The target was a bacterial protein of the DJ-1/PfpI family, possibly a single domain of a longer chain. Its site was a patch where β-strands lie beside a helix bearing both acidic and basic side chains. All structures and binding outcomes described here were estimated by computation, and none has been measured.

The target sequence was: MQIAVLIFDQVTALEAVVPYEVLSRLPLAQVTFVNERIGQVRCDTGRLALTADAVLDELPHPDVIVVPGGAGRHRHMGNGSVHRWLRSASHTATWVFGVGEGSLILAAAGVLHGRGVATSHDCLREEIERLGALPVQARAHIDGICATAADAASAVDLALEVARRTAGTEATDRIRDQLASLPTVIPAAGDRN

The starting design, a 63-residue minibinder, was: SPNAESFESAAIPHNGKVLDFLFTFRQAKLIEITGPDYEEYKNDPEIRKKFDEYRKKFEKLLQ

Folding the sequences together gives this model.
Amino acid sequence: MQIAVLIFDQVTALEAVVPYEVLSRLPLAQVTFVNERIGQVRCDTGRLALTADAVLDELPHPDVIVVPGGAGRHRHMGNGSVHRWLRSASHTATWVFGVGEGSLILAAAGVLHGRGVATSHDCLREEIERLGALPVQARAHIDGICATAADAASAVDLALEVARRTAGTEATDRIRDQLASLPTVIPAAGDRN
Amino acid sequence: SPNAESFESAAIPHNGKVLDFLFTFRQAKLIEITGPDYEEYKNDPEIRKKFDEYRKKFEKLLQ
């Protein structure tokens, strides 16, 4: 199973890394960080770098596409190589996974057209509608192949649900157990009021 | 889409622990509760009461 995690200059590292940490533990998963060029991208915090091991055209038909957000997302809202890759690659994907403002990149590419999209911000709701998608006031949402999380914390639960639908409950329980040795990022229920 | 699903999470304090549950909704109605603590606590009377309280809260939010 080929998993493409999009990264770009000024990406929010946690929005890429959270889906990666869950999905990379799926049976036979092969995760590749992709960008317009091979090498380092600087995360939006300024001091952390992530490394792209492939360019977009090296993964024309991934099974899973992960799209994080960040301040750099503005560069990918128009007809560029990321936009065109998302439009083409989504036709054969089993899952398209958007986190935070990464859902805006996907919507701009038309991938989320007519689909419900999880959002936690009123301003994102207007932009999601303008881009032809349907904003949903929820932490996470699945509509067809489109999985969206409002933030990185919600992406943990969403990635585990994607894992359950892909590889079943037993594989997901093993992933959850492996992650139990890491700090928990599951938000309290009170955060939704 | 009519098959689209929304997810909400609840952290419920119980007997000195914080229990974690995932609530899945379709068409703004609860269809499933899961999570690492579900199987152990799904029949606990206090937890079942909390499930109903959270279900009502989340269903209102999703409408």

In the starting model, the binder's first strand ran along target residues Arg139 to Ile142, joined to them by backbone hydrogen bonds from binder Glu5 and Phe7. Just ahead of that strand, binder Ser1 and Ala4 met target Asp143. From the second and third strands, binder Leu22 and Glu32 reached the target helix at Asp157 and Arg164, respectively, while binder Pro36 lay against target Arg176. Each mutant was built from the current lead, initially this design, and compared with it.

D20A rendered the binder far less sticky toward the target in the prediction. Binder Asp20, on the second strand, had made no steady contact with the target, yet with alanine there the complex could no longer be modelled with confidence. The contacts did not explain this. The carboxylate may have supported the binder's own fold or contributed to longer-range electrostatics.

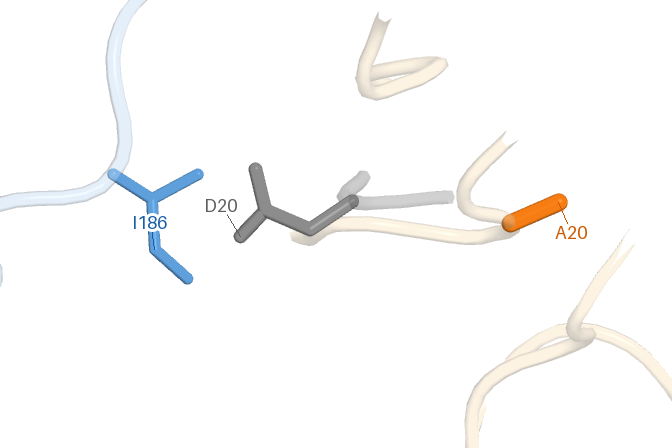
D20A laid onto the earlier design's pose, with target Ile186 drawn; in the close-ups, the old side chain is gray, the new one orange and the target's residues blue. These views use one predicted model apiece and draw its polar contacts as dashes; the description keeps to bonds found in a majority of the models.

The F7L mutant was assessed against the current lead, and its predicted binding was judged about equivalent. Binder Phe7, in the first strand, had nestled among target Ala140, His141, Ile142 and Glu161. Leucine kept the backbone hydrogen bond to Ala140 and still touched Ala140 and Glu161, but traded His141 and Ile142 for target Leu158. The binder repositioned, bringing its Leu22 and Glu32 close to target Glu161. An aromatic ring therefore seemed dispensable when another sizeable hydrophobic group took its place. With no gain, the substitution was not kept.

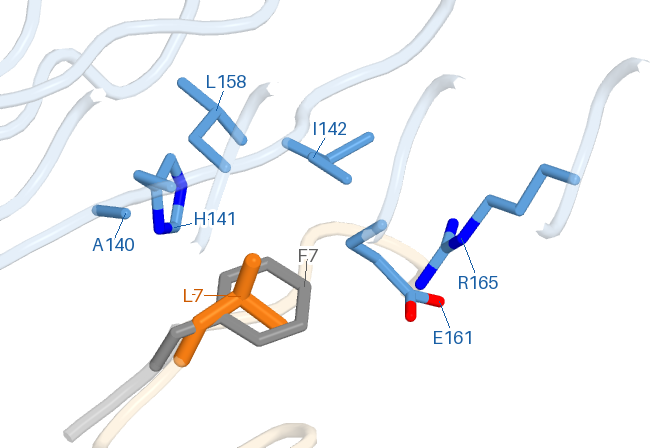
F7L with target Ala140, His141, Ile142, Leu158, Glu161 and Arg165.

A11V yielded a binder expected to grip the target about as firmly as the current lead. Neither alanine nor valine at this position, farther along the first strand, touched the target consistently. In a somewhat altered pose, binder Phe7 gained a backbone hydrogen bond to target Arg139 and binder Glu8 met target Ala138, while binder Pro36 left target Arg176. These changes apparently mattered little or cancelled out, and Ala11 stayed.

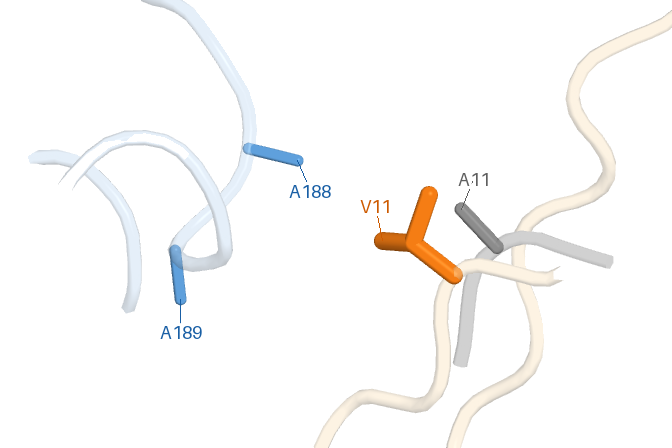
A11V with target Ala188 and Ala189.

S6D sharply lowered the predicted affinity. Binder Ser6, in the first strand, had formed a hydrogen bond to target His141, and the aspartate mutant had no dependable bound pose. Aspartate is charged, cannot donate a hydrogen bond as a hydroxyl does, and is generally a poor strand former. Any of these properties could have unsettled the pairing between the two chains.

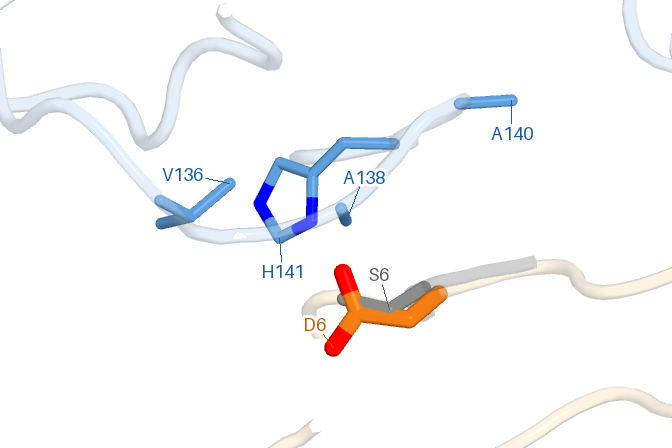
S6D with target Val136, Ala138, Ala140 and His141.

Modelling placed F7N far below the current lead. The contacts of binder Phe7 with target Ala140, His141, Ile142 and Glu161 gave way to a complex too uncertain to interpret. Since leucine had been tolerated here and the small, polar asparagine was not, the likely requirement was hydrophobic bulk to fill the space between the target's strand and helix.

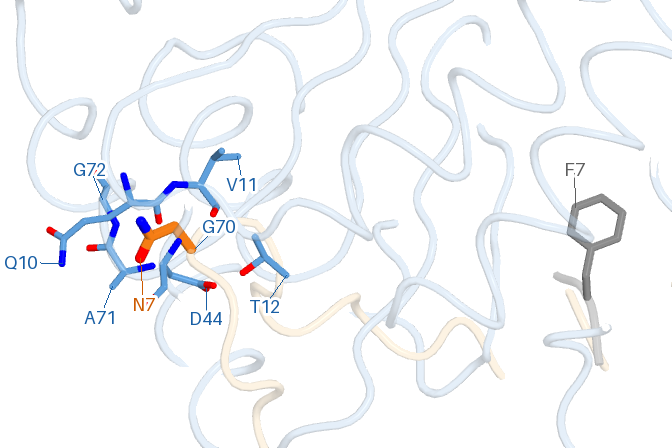
F7N laid onto the earlier design's pose, with target Gln10, Val11, Thr12, Asp44, Gly70, Ala71 and Gly72.

Following S1H, the computed affinity decreased relative to the current lead. Ser1, at the binder's N-terminus, had hydrogen-bonded to target Asp143. Histidine preserved that bond and also leaned against Asp143 and target Arg115, with an accompanying change in pose. The added contact brought no benefit, perhaps because accommodating the ring drew the neighbouring strand away from its preferred position.

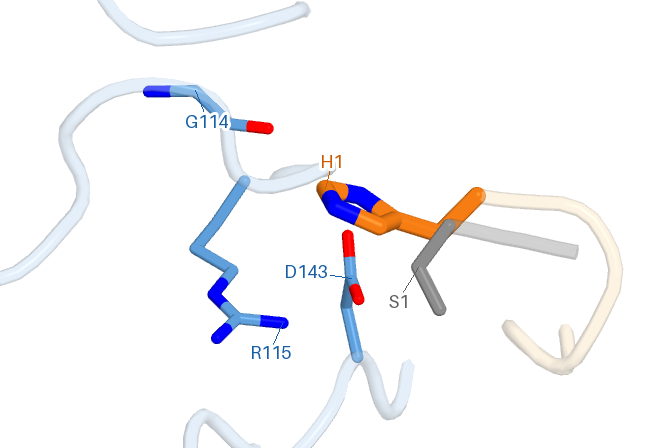
S1H with target Gly114, Arg115 and Asp143.

D20F was predicted to make the binder much less sticky toward the target. As with alanine, replacing binder Asp20 left no credible bound arrangement, although the aspartate had no lasting target contact to lose. A small nonpolar residue and a large one had now fared alike, which suggested that the loss of aspartate itself mattered more than the size of its replacement.

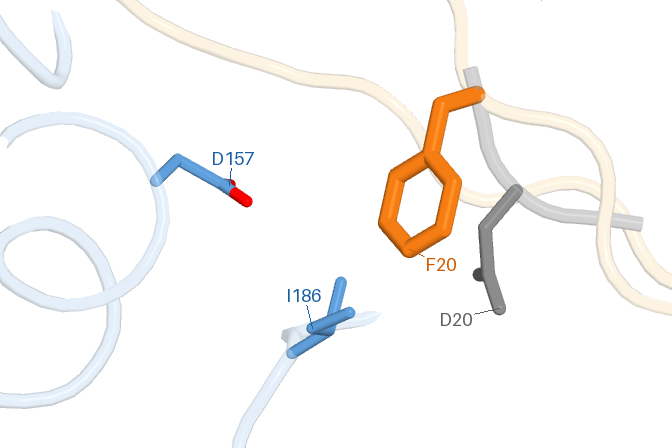
D20F laid onto the earlier design's pose, with target Asp157 and Ile186.

When the A4K mutant was compared with the current lead, its modelled binding was judged far worse. Binder Ala4, in the loop leading into the first strand, had rested against target Asp143. Lysine might seem a natural partner for that carboxylate, but the mutant could not be placed reliably on the target. The long side chain may have been hard to fit where a methyl group had sat.

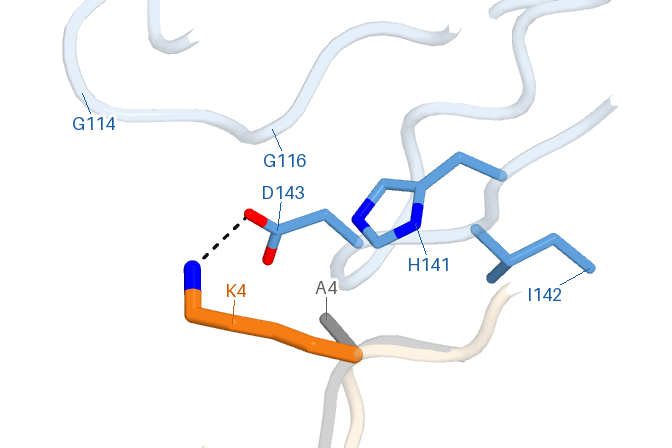
A4K with target Gly114, Gly116, His141, Ile142 and Asp143.

E32R gave a binder predicted to grip the target more firmly than the current lead. Binder Glu32, on the third strand, had formed a salt bridge with target Arg164. Arginine gave that up and sat near the like charges of target Arg164 and Arg165, while a change in pose brought binder Glu5 near target Glu161, also a like-charged pairing. These contacts did not account for the improvement. Arginine side chains can stack despite their charge, and the wider surface may have suited a less acidic binder, but both ideas were conjecture. E32R was carried forward, and this mutant became the current lead.

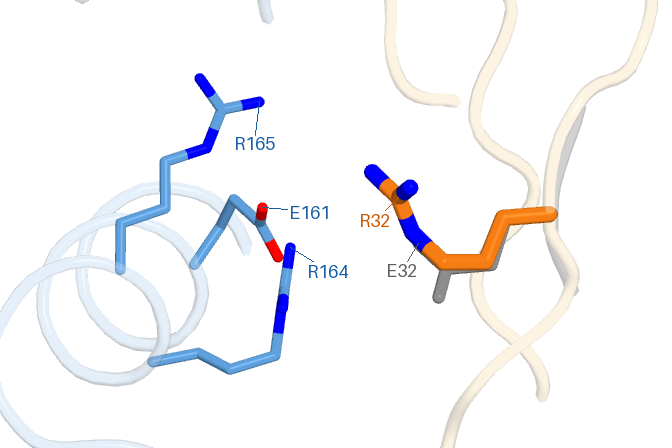
E32R with target Glu161, Arg164 and Arg165.

E5L, made on that new background, greatly reduced the expected affinity. Binder Glu5 had contributed backbone hydrogen bonds to target His141 and Ile142, and its side chain had formed a salt bridge with target Arg165. Leucine retained the backbone bonds but lost the bridge. As the binder moved, its Phe7 slipped off target His141, its Arg32 drew away from target Arg165, and its Pro36 left target Arg176. The bridge was probably worth more than any relief from removing a negative charge near target Glu161.

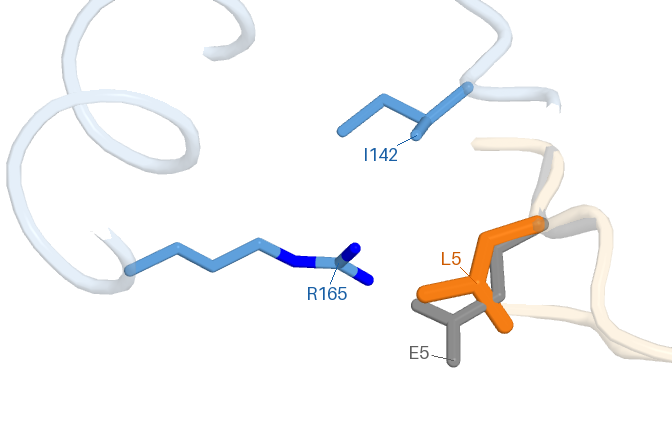
E5L with target Ile142 and Arg165.

The prediction for E5V put it below the current lead. Valine likewise kept the backbone bonds to target His141 and Ile142, forfeited the salt bridge to target Arg165, and brought the same losses elsewhere. The penalty was smaller than with leucine, a difference the contacts did not explain, though β-branched valine generally suits strands well. Both results pointed to a role for the carboxylate beyond what backbone pairing supplied.

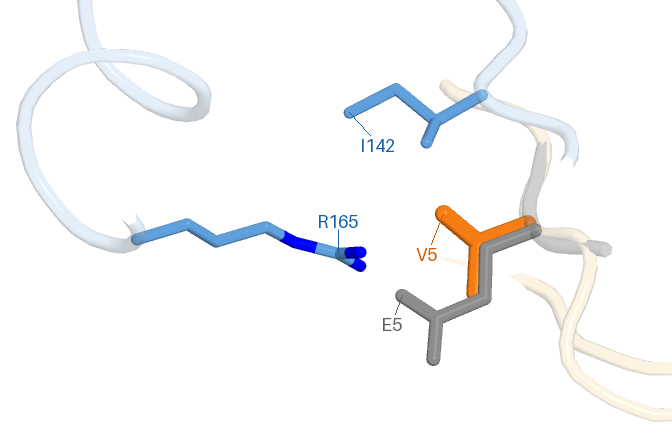
E5V with target Ile142 and Arg165.

With N15S, predicted affinity fell steeply from that of the current lead. Binder Asn15 lay in the loop between the first and second strands and had no persistent target partner, yet the serine mutant lacked a trustworthy pose. The interface offered no explanation. Asparagine often stabilizes turns, so it may have helped shape the loop that held those strands in register.

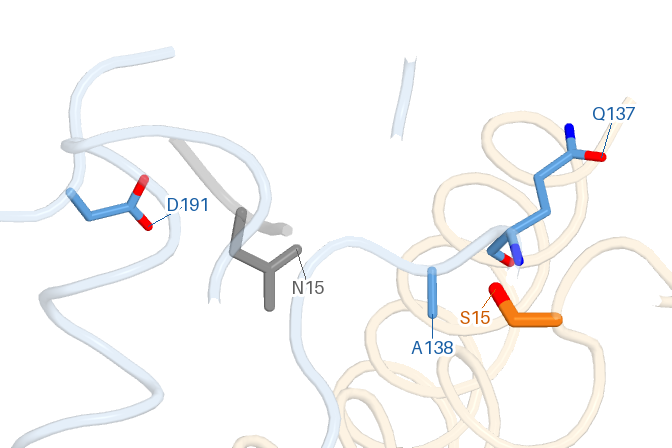
N15S laid onto the earlier design's pose, with target Gln137, Ala138 and Asp191.

A4I left the binder less sticky toward the target, according to the modelling. Isoleucine still touched target Asp143, as binder Ala4 had, but the pose changed. Binder Asn3 gained a backbone hydrogen bond to target Gly144, while binder Ser1 lost its hydrogen bond to Asp143. The bulkier side chain seemed to fit only by rearranging the N-terminal segment.

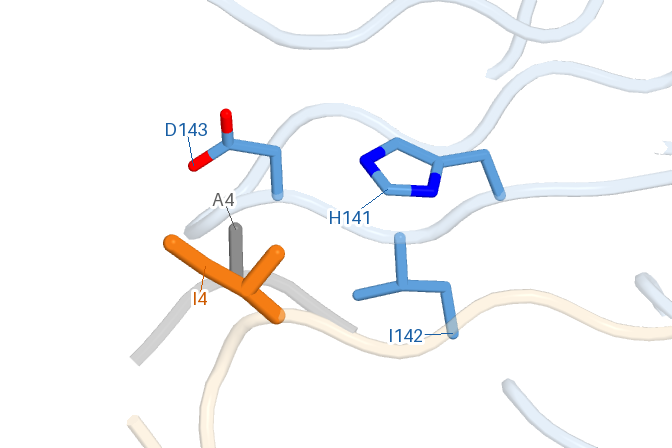
A4I with target His141, Ile142 and Asp143.

The A4R mutant's predicted binding was judged far worse than the current lead's. Arginine kept the contact that binder Ala4 had made with target Asp143, added a salt bridge to it, and hydrogen-bonded to the backbone of target Gly114. These seemingly favorable contacts did not explain the decline. Taken with lysine and isoleucine, the result suggested that position 4 preferred a small residue, with the two long, positive side chains costing most.

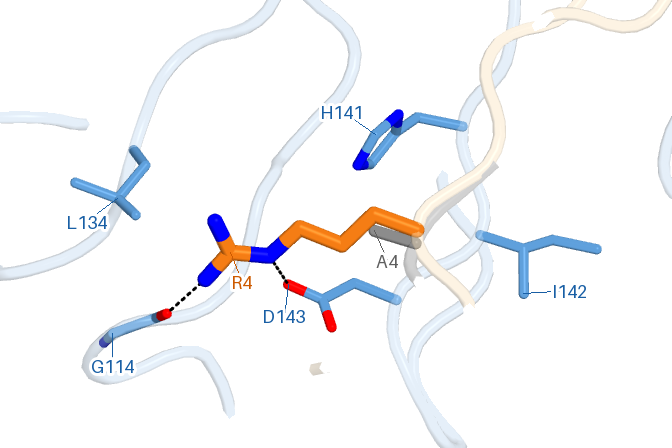
A4R with target Gly114, Leu134, His141, Ile142 and Asp143.

E8Q produced a binder expected to hold the target more firmly than the current lead. Binder Glu8, in the first strand, had lain against target Arg139 without forming a salt bridge. Glutamine instead hydrogen-bonded to the backbone of target Gln137 and touched target Ala138. In the adjusted pose, binder Phe7 lost contact with target His141 and binder Pro36 with target Arg176. An amide can donate a hydrogen bond to a backbone carbonyl, which a carboxylate cannot, and this plausibly explained the gain. E8Q was kept alongside E32R.

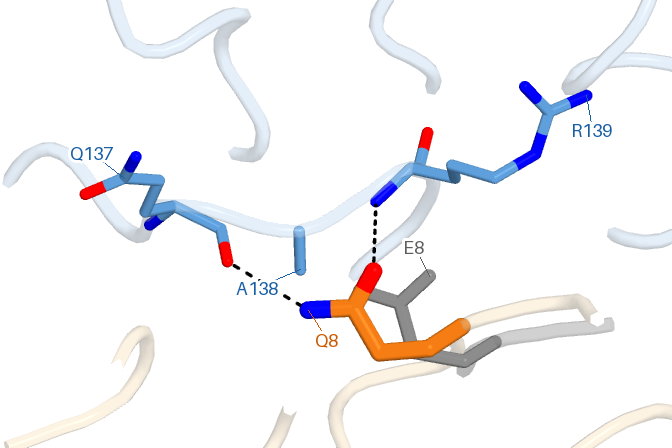
E8Q with target Gln137, Ala138 and Arg139.

The best design overall therefore carried E8Q and E32R, and its predicted binding was far better than that of the starting design. In its confidently modelled interface, binder Phe7 made backbone hydrogen bonds to both Arg139 and Ala140 of the target, and Leu61, in the binder's second helix, rested against target Gln137.

Its sequence was: SPNAESFQSAAIPHNGKVLDFLFTFRQAKLIRITGPDYEEYKNDPEIRKKFDEYRKKFEKLLQ

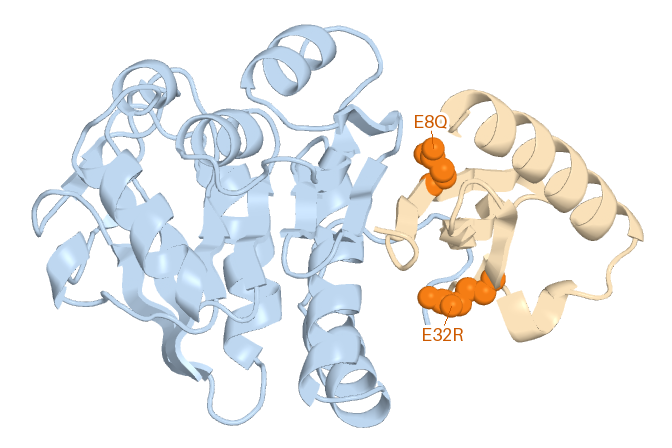
The whole final complex, with the target pale blue, the binder pale orange, and the side chains changed by E8Q and E32R shown as orange spheres.

Overall, the predictions favored a binder strand paired with target Arg139 to Ile142. Along it, they favored glutamate at binder position 5 for target Arg165, serine at 6 for target His141, a large hydrophobic residue at 7 (phenylalanine or leucine), and glutamine at 8 for the backbone of target Gln137. Small residues did best at binder positions 1 and 4, beside target Asp143, and arginine outperformed glutamate at 32 for reasons that remained unclear. Binder Ser9 and Leu22 contacted target Arg139 and Asp157 but were never varied. The predictions argued against bulk or positive charge at position 4, nonpolar residues at 5, aspartate at 6 and a small polar residue at 7. They also favored leaving binder Asn15 and Asp20 in place, even though neither made steady contact with the target.